# Side-chain replacements in a minibinder against BLOC-1 subunit 5

Target, biogenesis of lysosome-related organelles complex 1 (BLOC-1) subunit 5 from Saprolegniaceae, possibly a single domain: MSAPSGSNTNVTLGRKLIEELQQMGAQVPIEFIKVQDMLEACERNAMQVAANIADARREKSQQRLKGNEALLKEQSDMFDKISQTYKKLAQDDEWIKK

Starting 64-residue minibinder: MSKFNNDDDDDDLDEETKEAAKTNKEIIKEFIKAAKKVVKELGEKGKEILIILIKFFQQFLKNL

Co-folded model of the target and the binder:
């Protein structure tokens, strides 16, 4: 099934990058494909949680709203930590150059 | 029609939320395993691409 028109997300930019590399004849390591697959799984889970938040607001359920909002925050915090780990290593290299 | 027993919920998070959190943690563990292999095989190029892919996901969360 092709995606509906206008359903591009920032996550699909990673898939398009992989496809462009393959069209150029580059061999994309399978671990990159798995990384993208996992990010797309995270995207699907986050979209489900966002739908639950919309339902919780419609129902005026503070318990359901609080739980689903906490889950998105936890996911965001985890990826912030992962991103800072890789960014910090790059900064250390820049410092050494100086 | 709605339930009135909301006062007993402060210790019990939604069971759906607990299950979703467990699923998210499992997916993130698999992501970290794959990311470590990418860095081990590609070094600096792998780190740069991982940062870009993670940034795409972070932007998705902000727009959500």
């Amino acid at each position: 099934m092709s995606a509906p028109s206008g359903s591009n997300t920032n996550v699909t930019l990673g898939r398009k990058l992989i496809e462009e590399l393959q069209q150029m004849g580059a061999q994309v390591p399978i671990e990159f494909i798995k990384v993208q697959d996992m990010l797309e799984a995270c995207e699907r889970n986050a979209m489900q949680v966002a739908a639950n938040i919309a339902d919780a607001r419609r129902e005026k359920s503070q318990q359901r709203l609080k739980g689903n909002e906490a889950l998105l925050k936890e996911q965001s915090d985890m990826f912030d930590k992962i991103s800072q780990t890789y960014k910090k290593l790059a900064q250390d290299d820049e410092w050494i150059k100086k | 029609m709605s339930k009135f027993n909301n006062d007993d919920d402060d210790d019990d998070l939604d069971e759906e939320t607990k299950e979703a959190a467990k699923t998210n943690k499992e997916i993130i563990k698999e992501f970290i395993k794959a990311a470590k292999k990418v860095v081990k095989e590609l070094g600096e190029k792998g780190k740069e691409i991982l940062i870009i892919l993670i940034k795409f996901f972070q932007q998705f969360l902000k727009n959500l």

The site was largely helical. The binder's two helices lay against a hydrophobic surface that included target Phe32, Val35, Met38, Leu39, Phe79, Ile82 and Tyr86, with further contacts near target Asn10 and Gln63. All structures and binding effects were computed rather than measured. Each round modified the best design so far, termed the parent.

## Round 1: p.Ala35Met

Versus the parent, the p.Ala35Met variant was predicted to be a far weaker binder. Binder Ala35, in the first helix, had only grazed target Val35 and Tyr86. With methionine, no reliable complex emerged, possibly because the longer side chain lacked room.

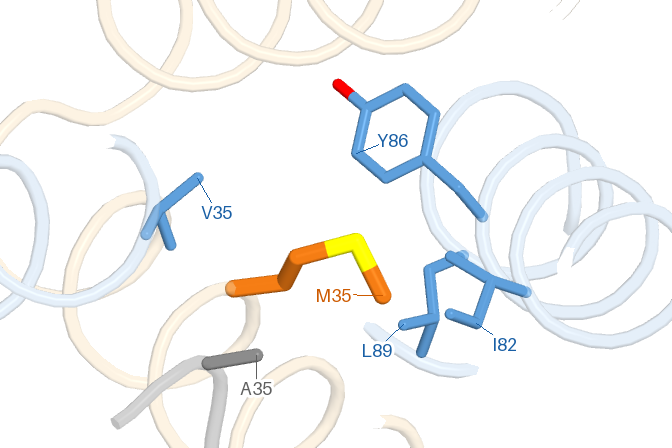
p.Ala35Met beside target Val35, Ile82, Tyr86 and Leu89, with the old side chain gray, the new one orange and target residues blue. These views use one predicted model apiece and draw its polar contacts as dashes; only those that persist from model to model count as bonds in the text.

## Round 2: p.Phe57Lys

The computed effect of p.Phe57Lys on binding was strongly detrimental. Binder Phe57, in the second helix, had nestled among target Val11, Leu39, Cys42, Glu43, Gln75 and Phe79. The lysine variant could not be placed with confidence. Burying a charge in this largely nonpolar pocket was probably costly, despite the nearby glutamate.

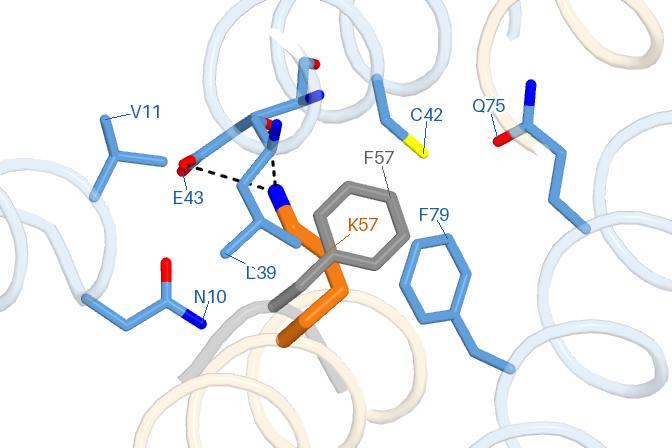
p.Phe57Lys with target Val11, Leu39, Cys42, Glu43, Gln75 and Phe79.

## Round 3: p.Leu64Phe

Introduced into this binder, p.Leu64Phe was a predicted setback. The binder's C-terminal leucine had contacted target Ala46, Ala50 and Leu72. Phenylalanine kept both alanines but exchanged Leu72 for Met47, suggesting that a flat ring fitted less well than a branched chain.

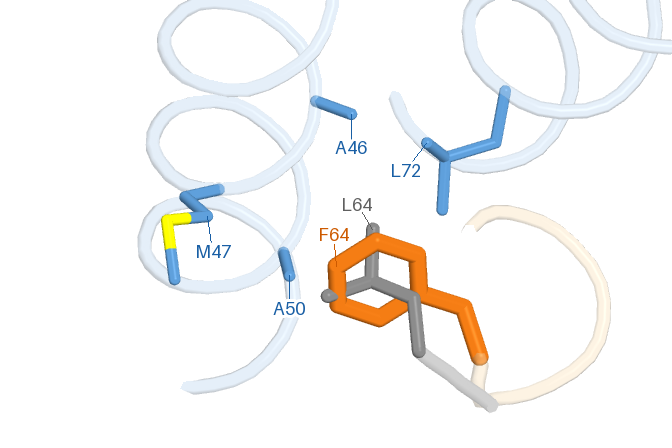
p.Leu64Phe with target Ala46, Met47, Ala50 and Leu72.

## Round 4: p.Val38Ile

The replacement p.Val38Ile was likely an improvement in modelled binding. In the first helix, isoleucine retained valine's contacts with target Glu31 and Phe32 and also reached target Val35. The extra carbon apparently filled a small hydrophobic gap, although binder Asp9 lost touch with target Gln63. This variant became the parent.

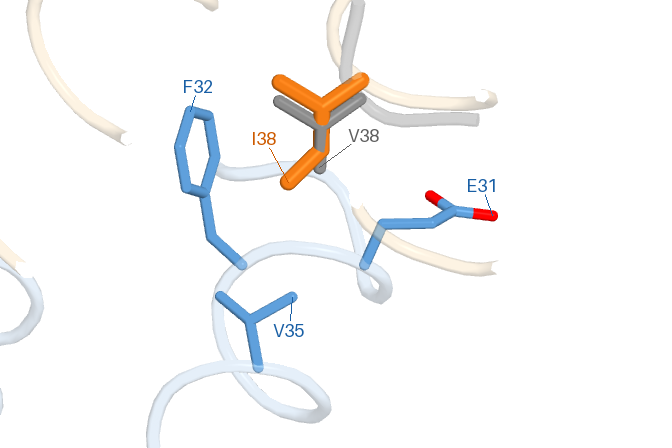
p.Val38Ile with target Glu31, Phe32 and Val35.

## Round 5: p.Leu53Tyr

The prediction for p.Leu53Tyr was a large reduction in affinity. Binder Leu53, in the second helix, had rested on target Gly14. Tyrosine yielded no dependable binding arrangement. Because glycine lets a partner approach the backbone closely, there may have been little space for a rigid ring.

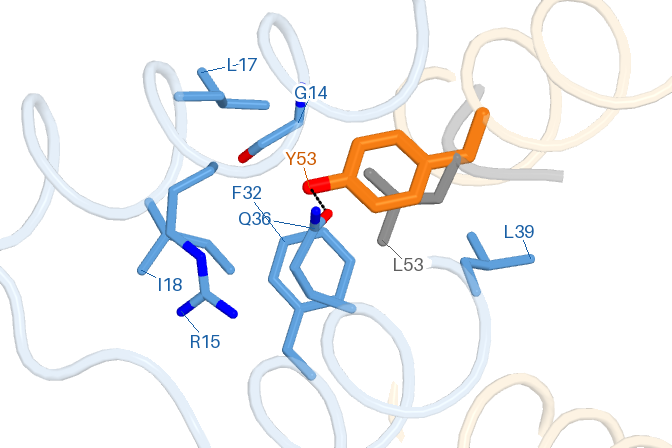
p.Leu53Tyr with target Gly14, Leu17, Ile18, Phe32 and Leu39.

## Round 6: p.Ala35Met

Versus the parent, which now carried Ile38, the p.Ala35Met variant was again predicted to bind far more weakly. Alanine had contacted target Tyr86, whereas methionine reached target Ile82, Thr85, Tyr86 and Leu89. Among other shifts, binder Ile38 lost target Val35 and binder Ile51 lost target Lys87. The added bulk may have gained local contacts by displacing neighboring ones.

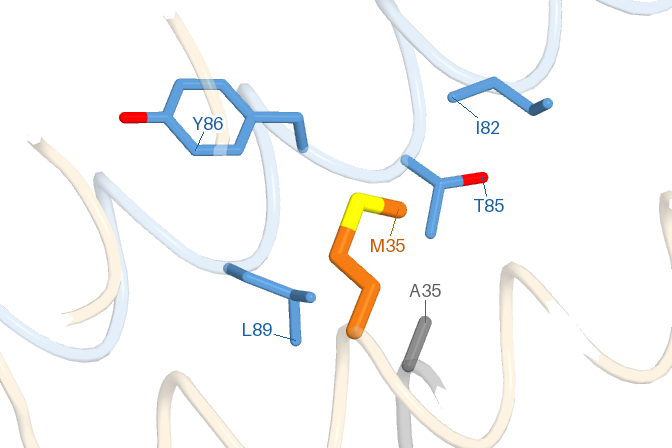
p.Ala35Met with target Ile82, Thr85, Tyr86 and Leu89.

## Round 7: p.Phe60Glu

The modelled effect of p.Phe60Glu on binding was severely detrimental. Binder Phe60, late in the second helix, had covered target Thr9, Val11, Glu43, Ala46 and Met47. Glutamate left the complex poorly defined, plausibly because it removed hydrophobic surface and put a negative charge beside target Glu43.

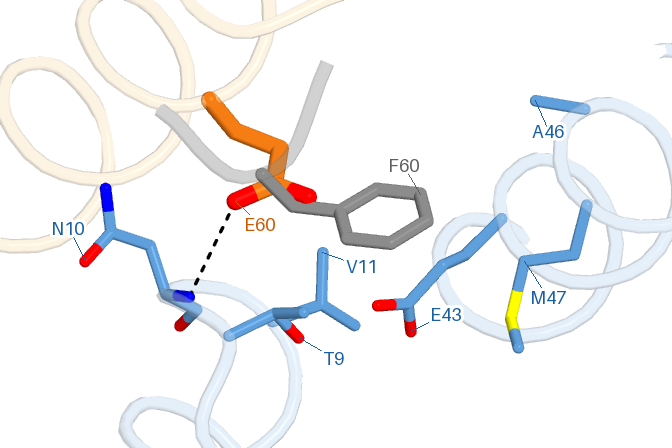
p.Phe60Glu with target Thr9, Val11, Glu43, Ala46 and Met47.

## Round 8: p.Ile49Met

Introduced into the second helix, p.Ile49Met was a setback for predicted binding. Methionine kept isoleucine's contact with target Phe32 and added target Leu17, Ile18 and Leu21. However, binder Thr17, Ala20 and Ile38 lost target Gly67, Leu71 and Val35, respectively. The longer reach may have shifted the binder's seating.

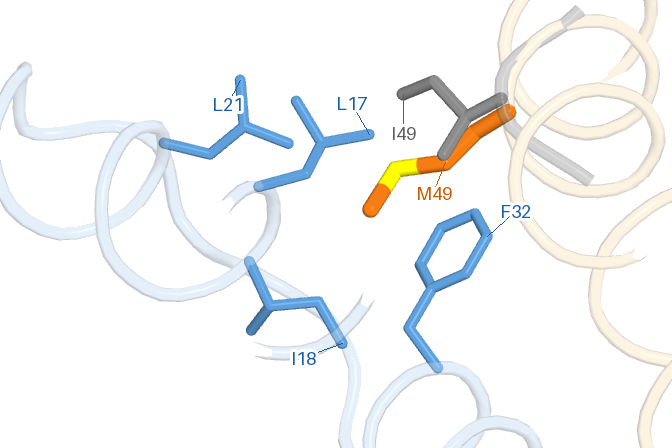
p.Ile49Met with target Leu17, Ile18, Leu21 and Phe32.

## Round 9: p.Asp14Glu/p.Ala20Ile

The first-helix pair p.Asp14Glu/p.Ala20Ile was likely an improvement in computed binding. Binder Asp14 had only brushed target Gln63 and Arg64, while the longer glutamate hydrogen-bonded to Gln63. Ile20 extended alanine's contact with target Leu71 to target Asn45 and Val49, adding nonpolar coverage. Binder Asn24 also gained a hydrogen bond to target Gln75. Neither replacement was tested alone, and both were carried forward.

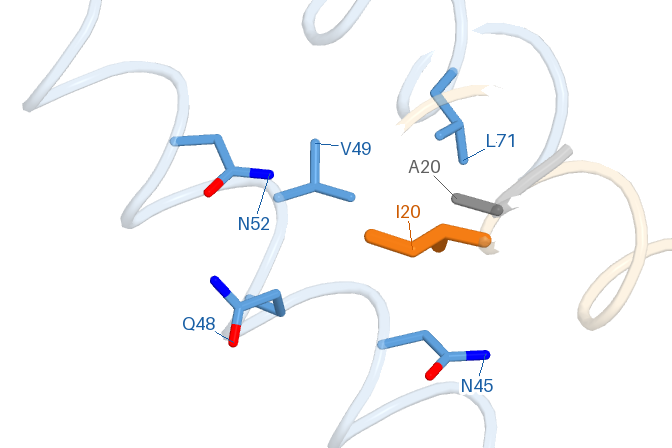
p.Ala20Ile with target Asn45, Val49 and Leu71.

## Round 10: p.Glu44Arg

The replacement p.Glu44Arg was predicted to be roughly affinity-neutral. Binder Glu44, early in the second helix, had sat near the like-charged target Asp93. Arginine removed that pairing but scarcely reached the aspartate, and a salt bridge from binder Lys37 to target Glu31 disappeared. Charge at this edge seemed to matter little, and the parent was retained.

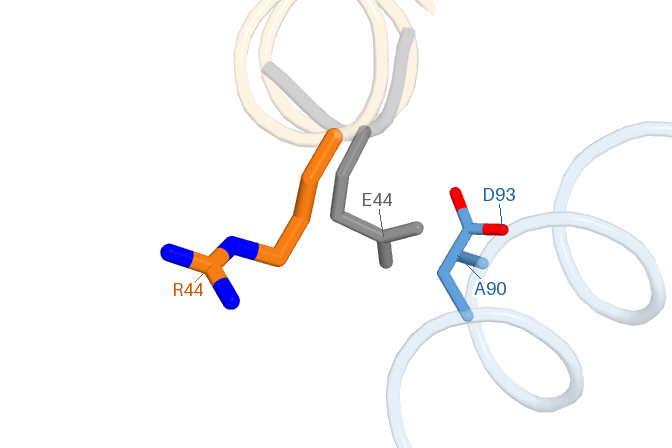
p.Glu44Arg with target Ala90 and Asp93.

## Round 11: p.Ile54Met/p.Phe60Tyr

Versus the parent, the p.Ile54Met/p.Phe60Tyr variant was expected to be a much weaker binder. In the second helix, Ile54 had contacted target Phe79, Ile82 and Ser83, and Phe60 had contacted target Val11, Glu43, Ala46 and Met47. No credible complex was obtained. Either the flexible methionine or the added hydroxyl could have disturbed close packing, but their effects were not separable.

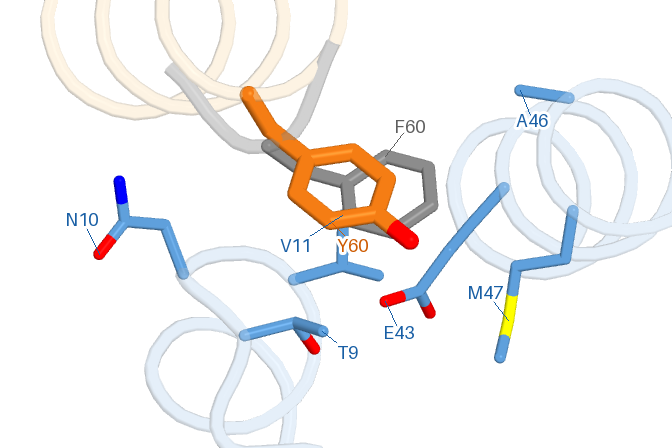
p.Phe60Tyr with target Val11, Glu43, Ala46 and Met47.

## Round 12: p.Lys25Glu

The predicted effect of p.Lys25Glu on binding was essentially neutral. Binder Lys25, in the first helix, had touched target Met78 in the starting design but had no persistent target contact in this parent. Glutamate had none either, which probably explained the tolerance of charge reversal. The parent was unchanged.

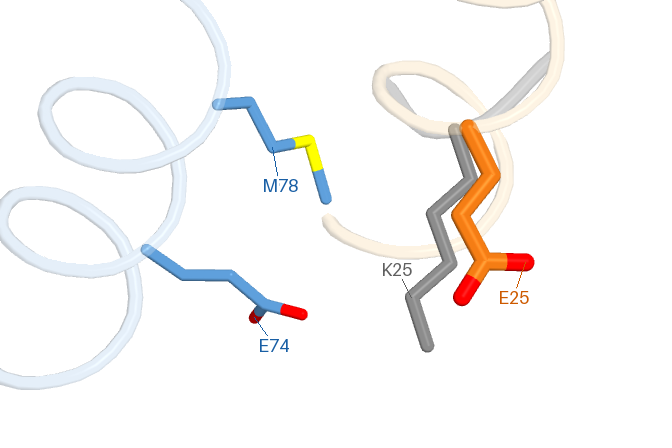
p.Lys25Glu with target Glu74 and Met78.

## Round 13: p.Phe56Glu

Introduced into the second helix, p.Phe56Glu was an improvement for predicted binding. Phenylalanine had lain against target Asn10, Leu13 and Gly14. Glutamate contacted target Val11 and Leu13 and hydrogen-bonded to the backbone of target Thr12 and Leu13. A target helix begins there, so the carboxylate probably capped its exposed amide groups.

Elsewhere, binder Thr23 gained a hydrogen bond to target Asn45, Leu53 moved from target Gly14 to Leu13, and Lys37 lost its salt bridge to target Glu31. This variant became the parent.

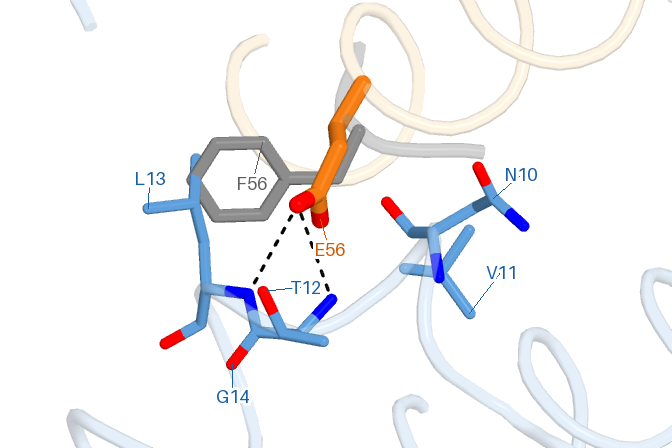
p.Phe56Glu with target Asn10, Val11, Thr12, Leu13 and Gly14.

## Round 14: p.Gln58Tyr

The replacement p.Gln58Tyr was likely a major setback in modelled binding. In the second helix, tyrosine preserved glutamine's hydrogen bond to target Asp80 and added packing against target Phe79 and Asp80. Binder Thr23, Ile51 and Leu53 nevertheless lost target Asn45, Lys87 and Leu13, respectively. The ring may have strained the wider fit, although the local contacts did not explain so large a decline.

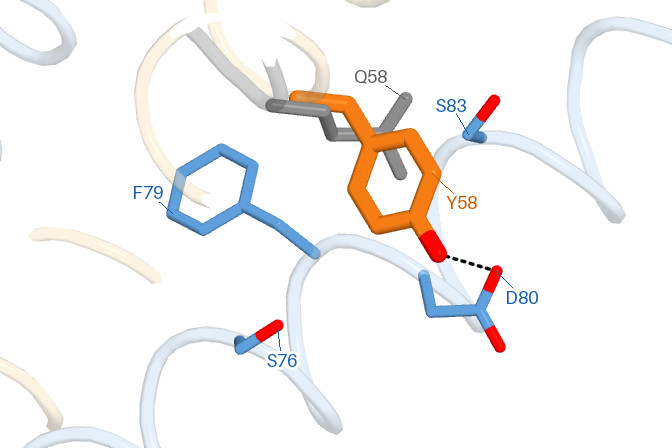
p.Gln58Tyr with target Ser76, Phe79, Asp80 and Ser83.

## Round 15: p.Ala35Glu/p.Glu41Ala

The pair p.Ala35Glu/p.Glu41Ala was predicted to reduce affinity sharply. In the first helix, Glu35 kept alanine's contact with target Tyr86 and added a hydrogen bond to it. Binder Glu41 had only skimmed target Pro29, and Ala41 made no lasting contact. Crowding at binder position 35 would agree with the methionine results, and partial burial of a charge could have added to it, but neither replacement was isolated.

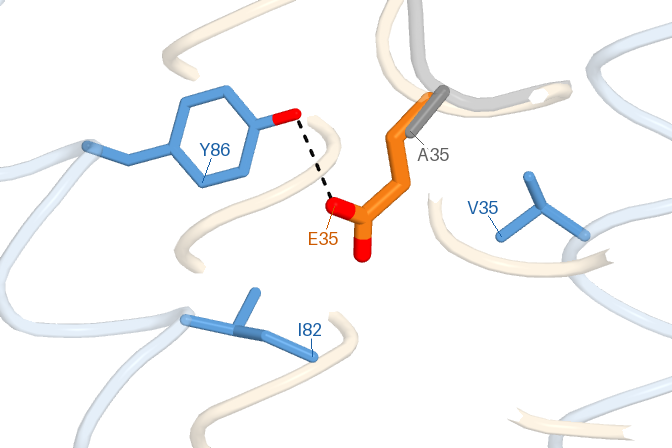
p.Ala35Glu with target Val35, Ile82 and Tyr86.

## Round 16: p.Phe60Leu

Versus the parent, the p.Phe60Leu variant was predicted to be the weaker binder. Leucine kept phenylalanine's contacts with target Asn10 and Glu43 but lost target Ala46 and Met47. Binder Glu16 also lost its salt bridge to target Arg64, while Lys37 regained one to target Glu31. Hydrophobicity alone seemed insufficient without the ring's reach.

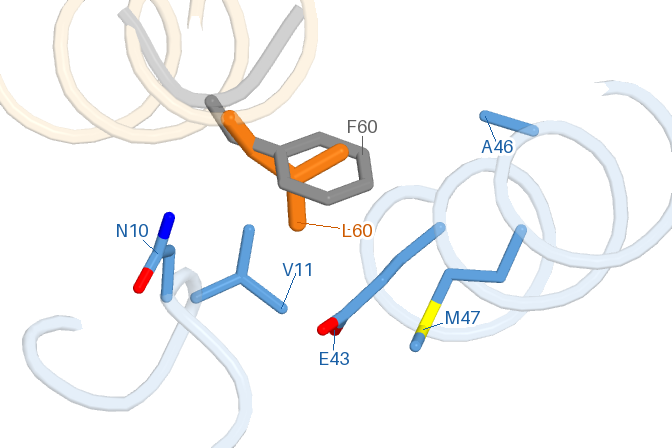
p.Phe60Leu with target Asn10, Val11, Glu43, Ala46 and Met47.

## Final design

The best design came from round 13 and carried p.Asp14Glu/p.Ala20Ile/p.Val38Ile/p.Phe56Glu. It was predicted to bind far better than the starting design, with a confidently modelled interface, although the hydrogen bond from binder Glu14 to target Gln63 did not persist.

Final sequence: MSKFNNDDDDDDLEEETKEIAKTNKEIIKEFIKAAKKIVKELGEKGKEILIILIKEFQQFLKNL

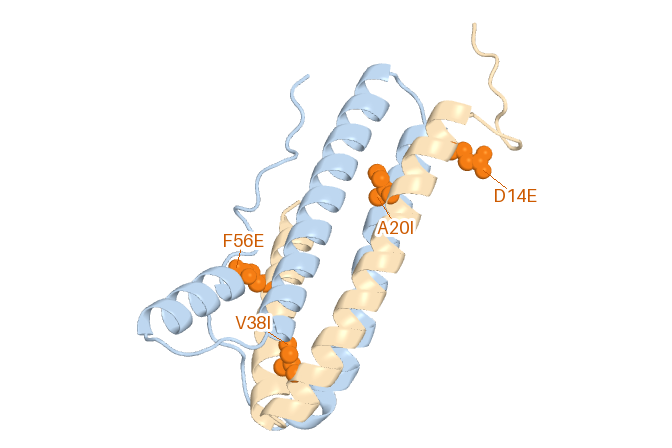
The whole final complex, with the target pale blue, the binder pale orange and side chains differing from the start as orange spheres.

## What the predictions favored

The predictions favored a closely fitted hydrophobic core: binder Phe57 in the pocket around target Leu39, Cys42 and Phe79, Phe60 spanning to target Ala46 and Met47, and Ile38 against target Phe32 and Val35. Binder Ile27, Ile28, Phe31 and Leu50 also carried this interface but were not varied. Alanine was preferred at binder position 35, branched aliphatic side chains at 49, 53 and 64, and glutamine over tyrosine at 58.

At the margins, the predictions favored binder Glu56 against the backbone at the start of a target helix, and Glu14 together with Ile20. Reversing the charge at binder position 25 or 44 made little difference.

The changes to avoid were charges in place of binder Phe57 or Phe60, a smaller side chain at 60, and added bulk or reach at 35, 49, 53, 58 or 64. New local contacts did not ensure better predicted binding, and several came with losses elsewhere in the interface.